User: An arginine sits midway along a strand of my target, a bacterial RsmD family RNA methyltransferase. How does my 85-residue minibinder meet that site?

Target: MSLRLTTGFCSGMSLQSPAEGTRPTSGKVRSAVMNSLQMRLPGARLLDAFAGSGAVGIEALSRGAALACFVESNAEALKALRVNLSEVERRAKTLSKTPTIRIFAMNAAKALSQQTDASFDILWFDPPYAALPQQWPLLVPELPRITAKGGLLVVESDESGAGYLLQWSEREANDAWTLTKQKAYGKIAVSFFERRGDV

Starting binder: FILDKIGGYMLEIFEDLKSAIKAAKEQLKKRLEKGEKAMALVYFNKNTGLYHVYVLDEEGIAEYEELDVEDEDPKELIPMYINPQ

Here is the predicted structure of the unmutated complex.
């Protein structure tokens, strides 16, 4: 069984996955978060930093994002991602839509370093849960630079990761980022940070 | 496909060759202006009718140069090269 999109111009599209079984909870969390972001998605520039099969970035494109950048370093995942994005392009062309789609076949920290200033409105992070405390410090240095003022970080984690991000926000993020909320969806937590506007 | 075996690249997908070549040249120009090494490869996917633009950074170039392209037959992708500008 493949993950299926239910909203936007890719509605009804099935995603190919390199090793994915059924992920109904993950799909529900993504949909719930995307629904909460509906005012931000049209015209948005989104980075999907741990793209996998591309579900997050493709959902954003389907809901009207103007650009999605997909970062993935795993060869099997990249193969699936390219197939999925070719279908997205075909559907977009049929509807006279011209979203920009980019894939960065490299680790997330390297990909972030290659992005230009203020390039993104929404950045989505779904790293392996156990790796979040080790990966987050490597990613943070580039985030203020590449995120537009008022832009949003969306970070998926488990409960332990949400605790880590709360502590980070209290001790290290306050010059660039405001933690606006954390929500639980069963065992999955999602933390939302807004890029501070320095007037 | 042979580029599935390497990293160190950006990939964009286009519906027509003219757009693909323009994008490749713009990426090469931008990276050269920053003093970076880059190589662009344009492939046509005959199964989808879409053009794939790969822009390799220094690490991608090194990995690409170590591949034996003669042992790879990407039946769905046909190479088209673009020189740096």

Advisor: Every structure and binding outcome here is computed from models of the complex, not measured. The binder's first strand pairs with the target's backbone at I103 and A105, and binder E12 forms a salt bridge with that arginine, R102. On the flanks, binder D4 pairs with target R82, and binder D57 and E59 with target K110.

User: Binder M10, on the first strand, rests against target F104. Should I expect M10L to leave binding intact, or change it?

Advisor: Expect it to stay intact. Leucine lies against target F104 and R102, apparently an adequate hydrophobic substitute. The working design keeps M10.

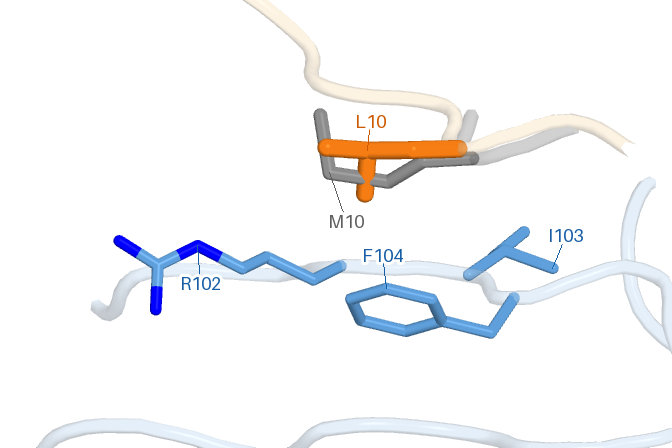
M10L beside target R102, I103 and F104, with the old side chain gray, the new one orange and target residues blue. Dashes in these pictures mark polar contacts in a single prediction; the description keeps to bonds found in a majority of the models.

User: Binder E59 makes its salt bridge to target K110 from the second helix. With E59S, does the binder hold on any differently?

Advisor: Not really; predicted binding is about the same, and E59 stays. Serine only grazes K110, and binder D57 loses its hydrogen bond to target Q114, so both interactions seem dispensable.

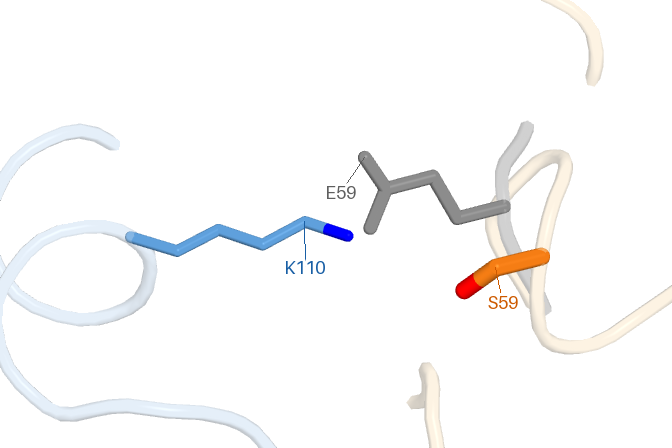
E59S beside target K110.

User: Binder L3, in the opening loop, has no steady target contact. Would you keep L3F or drop it?

Advisor: Keep it; predicted binding improves, so it joins the working design. Phenylalanine only brushes target R82, too little to explain the gain.

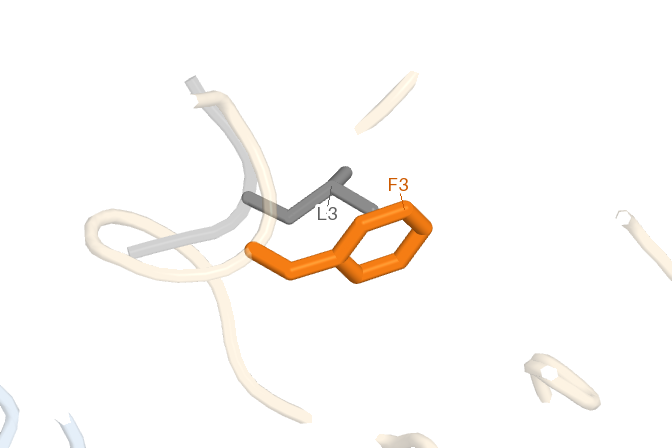
L3F, with no target residue near enough to draw.

User: Binder F3 brushes target R82, while D4 pairs with R82 and leans on target K79. Binder L50, on the third strand, touches target E89. Is F3E/D4N/L50V predicted to strengthen or weaken binding?

Advisor: To weaken it greatly, so it is dropped. No reliable bound arrangement emerges. Removing the charge facing R82 may contribute, but this round cannot separate the changes.

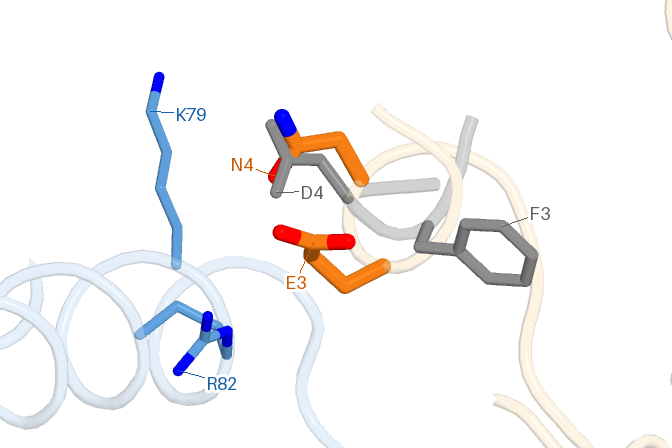
D4N and F3E beside target K79 and R82.

User: Binder E12 lies along target R102, making their salt bridge. How does E12G stack up against the working design?

Advisor: Far behind it in the predictions, and the binder cannot be placed with confidence. Glycine offers neither charge nor side-chain packing, and may also loosen the strand. E12 stays.

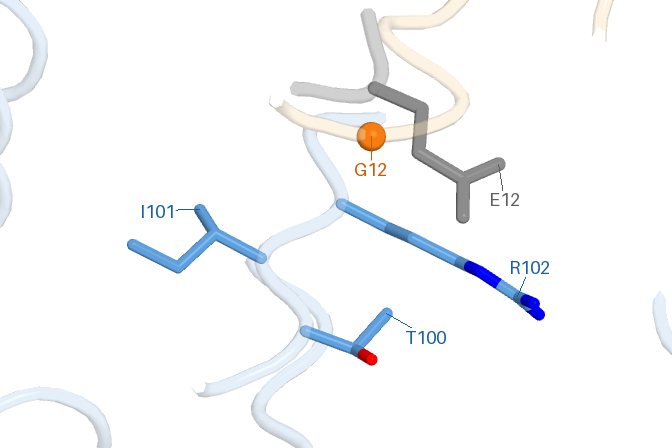
E12G beside target T100, I101 and R102.

User: E12D keeps the negative charge facing target R102. Is it a stronger or weaker binder than the working design?

Advisor: Much weaker, as modelled, again without a dependable complex, so E12 remains. Aspartate is one carbon shorter, which suggests that reach matters as well as charge. It is also less suited to strands.

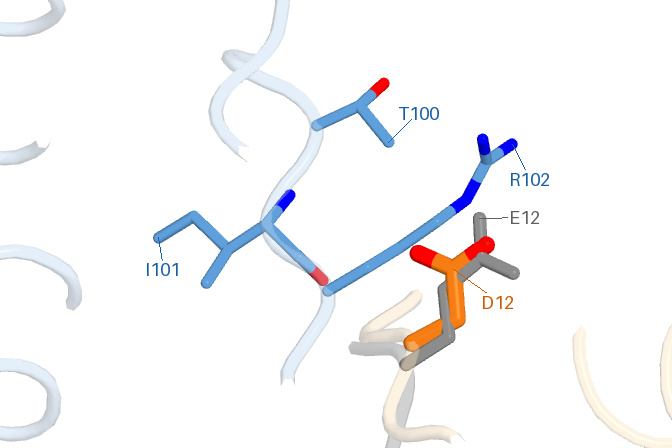
E12D laid onto the earlier design's pose, beside target T100, I101 and R102.

User: Back to binder E59 and its salt bridge with target K110. Should I expect E59N to leave binding intact, or change it?

Advisor: Expect a large change for the worse, so E59 stays. Asparagine hardly reaches K110, but neither does the tolerated serine. The lost salt bridge therefore cannot explain this result by itself.

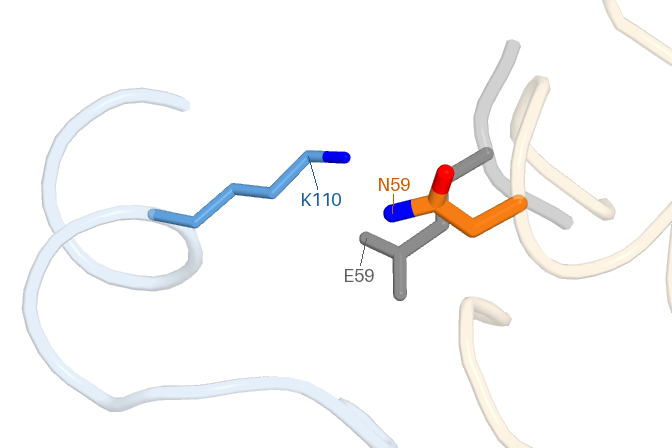
E59N beside target K110.

User: If we swap in M10Y, where the binder's methionine meets target F104, does it hold on any differently?

Advisor: Not really; the prediction is about level, and M10 stays. Tyrosine still meets F104, binder I13 gains a backbone hydrogen bond to target I101, and binder T48 settles against target E89. Position 10 seems to accept various sizeable side chains that can cover F104.

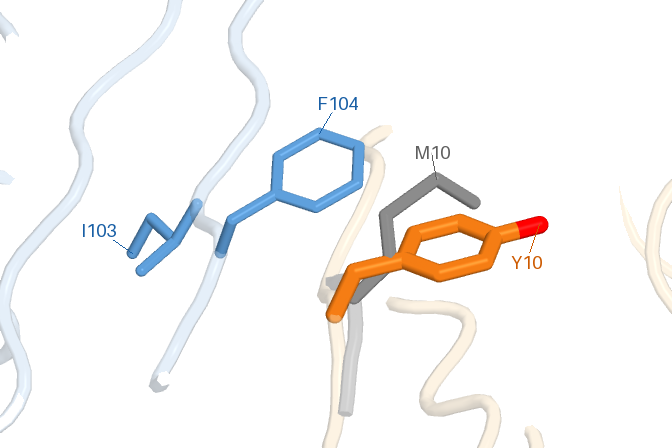
M10Y beside target I103 and F104.

User: Binder F1 and F3 graze target R82, and binder D4 contacts target K79 and R82. Would you keep F1L/F3Y/D4S or drop it?

Advisor: Drop it; predicted binding suffers badly. In the binder, Y3 rests on R82, but L1 has no steady contact and S4 only skims target A75. Losing D4's salt bridge is a plausible cause, shared with the D4N round, though neither isolates it.

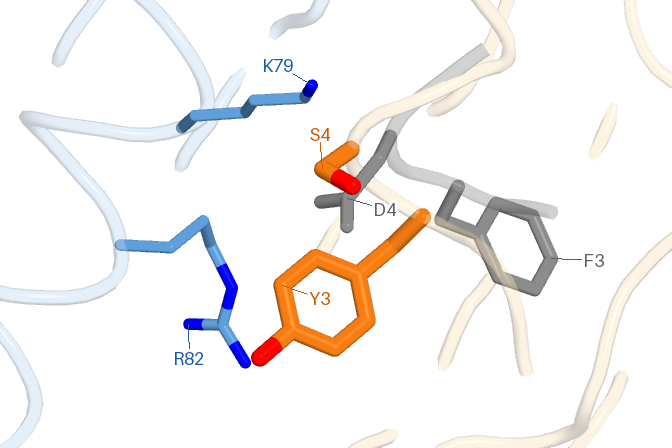
D4S and F3Y beside target K79 and R82.

User: Binder F1 grazes target R82, Y9 packs and pairs backbones with target A105, and E12 bridges to target R102. Is F1M/Y9A/E12R predicted to strengthen or weaken binding?

Advisor: To weaken it sharply, leaving no trustworthy placement, so it is discarded. Arginine facing R102 probably brings repulsion, and alanine offers less packing, but their shares are unknown.

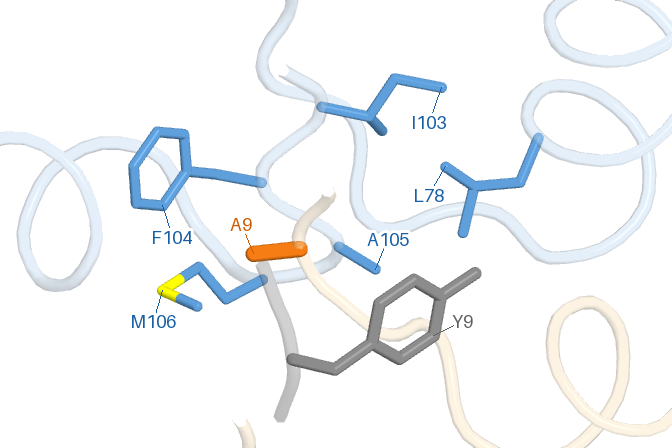
Y9A laid onto the earlier design's pose, beside target L78, I103, F104, A105 and M106.

User: Binder L50 sits against E89 on a target helix. How does L50N stack up against the working design?

Advisor: Ahead of it in predicted binding, and it is carried forward. Asparagine hydrogen-bonds to target E89 and K93, so an amide probably suits this charged surface better than leucine does. Binder I13 also pairs backbones with target I101, and binder T48 meets E89, although M10Y gains those same contacts without benefit.

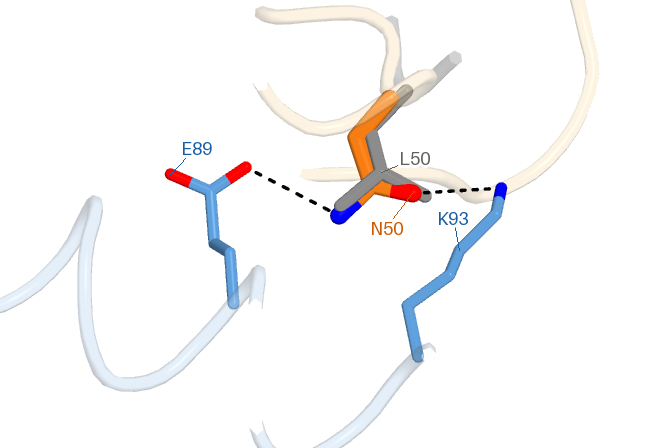
L50N beside target E89 and K93.

User: Binder N45, on the second strand, skims target S86 and E89. Is N45Q stronger or weaker than the working design?

Advisor: Neither; it is predicted to be about on par. Glutamine only skims S86, so its extra length seems to add nothing useful. N45 stays.

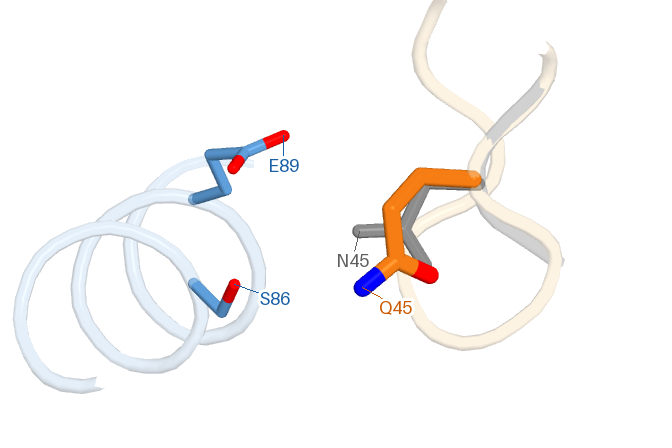
N45Q beside target S86 and E89.

User: Binder E12 pairs with target R102, I13 touches target E89 and I101, and E15, in the following loop, rests on target T98. Should I expect E12L/I13H/E15K to leave binding intact, or change it?

Advisor: Expect it to become far worse, with no convincing complex, so none is kept. That fits every other replacement of E12, though a more polar residue at 13 or the reversed charge at 15 could also hurt.

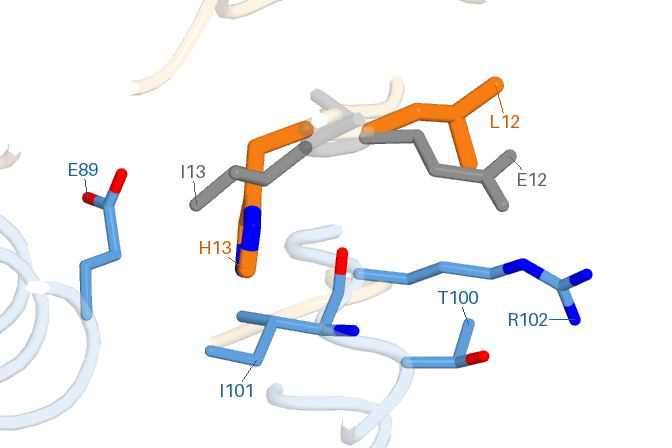
E12L and I13H laid onto the earlier design's pose, beside target E89, T100, I101 and R102.

User: Binder E15 rests on target T98, while binder Y43, on the second strand, and P74, in the third helix, lack steady target contacts. With E15Q/Y43F/P74Y, does the binder hold on any differently?

Advisor: Yes, it is predicted to hold on better, and all three enter the working design. Q15 hydrogen-bonds to the backbone of target K97, and the backbone of binder N47 gains a hydrogen bond to target R90. F43 and Y74 have no steady target contact but might adjust the binder's fold, so Q15 cannot take sole credit.

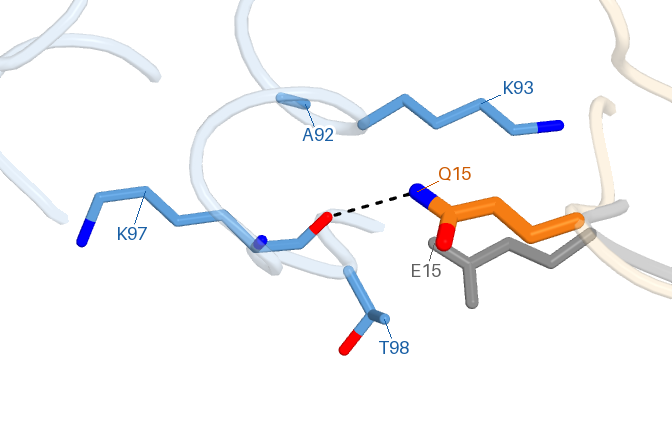
E15Q beside target A92, K93, K97 and T98.

User: Binder K30, in the first helix, just reaches target T116. Would you keep K30E or drop it?

Advisor: Either way; predicted binding hardly shifts, and K30 stays. Glutamate makes the same glancing contact, so charge probably matters little at this edge.

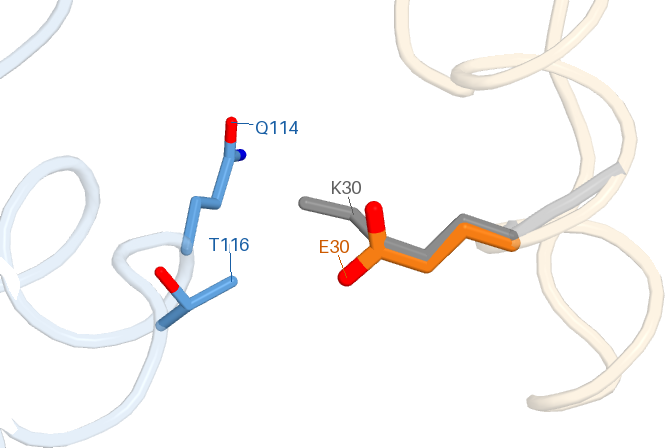
K30E beside target Q114 and T116.

User: Binder F1 now lies against target R82. Binder Y54, on the third strand, and D73, in the third helix, have no steady target contact. Is F1S/Y54V/D73E predicted to strengthen or weaken binding?

Advisor: To weaken it, so it is dropped. S1 scarcely reaches R82, though binder F3 now rests there. V54 has no steady contact, and E73 grazes target S86. Binder N47 loses its backbone bond to target R90, and binder E59 its bridge to target K110. Removing aromatic packing, at the interface or within the binder, may be responsible, but no change is isolated.

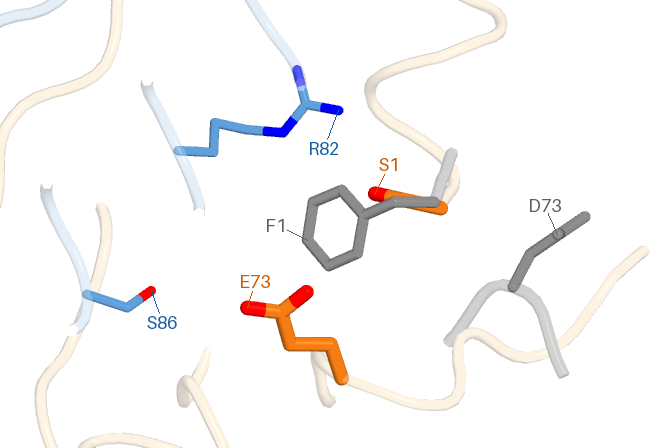
F1S and D73E beside target R82 and S86.

User: Which design comes out best overall?

Advisor: The one carrying L3F/E15Q/Y43F/L50N/P74Y. It is predicted to bind far better than the start, with a confidently modelled interface.

Final binder: FIFDKIGGYMLEIFQDLKSAIKAAKEQLKKRLEKGEKAMALVFFNKNTGNYHVYVLDEEGIAEYEELDVEDEDYKELIPMYINPQ

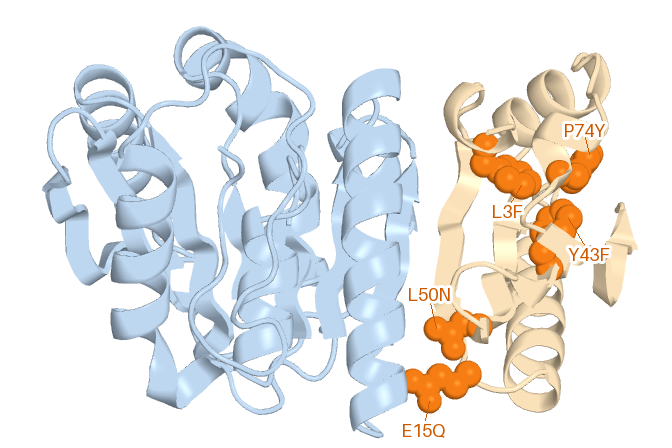
The whole final complex, with the target pale blue, the binder pale orange and side chains that differ from the start as orange spheres.

User: What does this target want from a binder?

Advisor: The predictions favor a binder strand, G8 to I13, paired with the target's backbone at I101, I103 and A105. The clearest preference is glutamate at binder position 12, facing target R102. Around it, binder Y9, L11 and I13 supply hydrophobic packing, while methionine, leucine or tyrosine at 10 can cover target F104.

Against the target's charged helix, they favor polar partners. Binder N50, T48 and H52 hydrogen-bond to target E89, binder N47 to target R90, and the backbone of binder G49 to target K93; of these, only position 50 is tested alone. They also favor phenylalanine at binder position 3, and Q15, F43 and Y74 as a set. Binder F1 and D4 meet target R82, while the binder's acidic D57 and E59 face target K110.

The predictions argue against shortening or removing the binder's E12 side chain, and against asparagine at 59, although serine is tolerated there. Less certainly, since those changes come in groups, they discourage leucine or arginine at 12 and giving up D4's charge or F1's ring.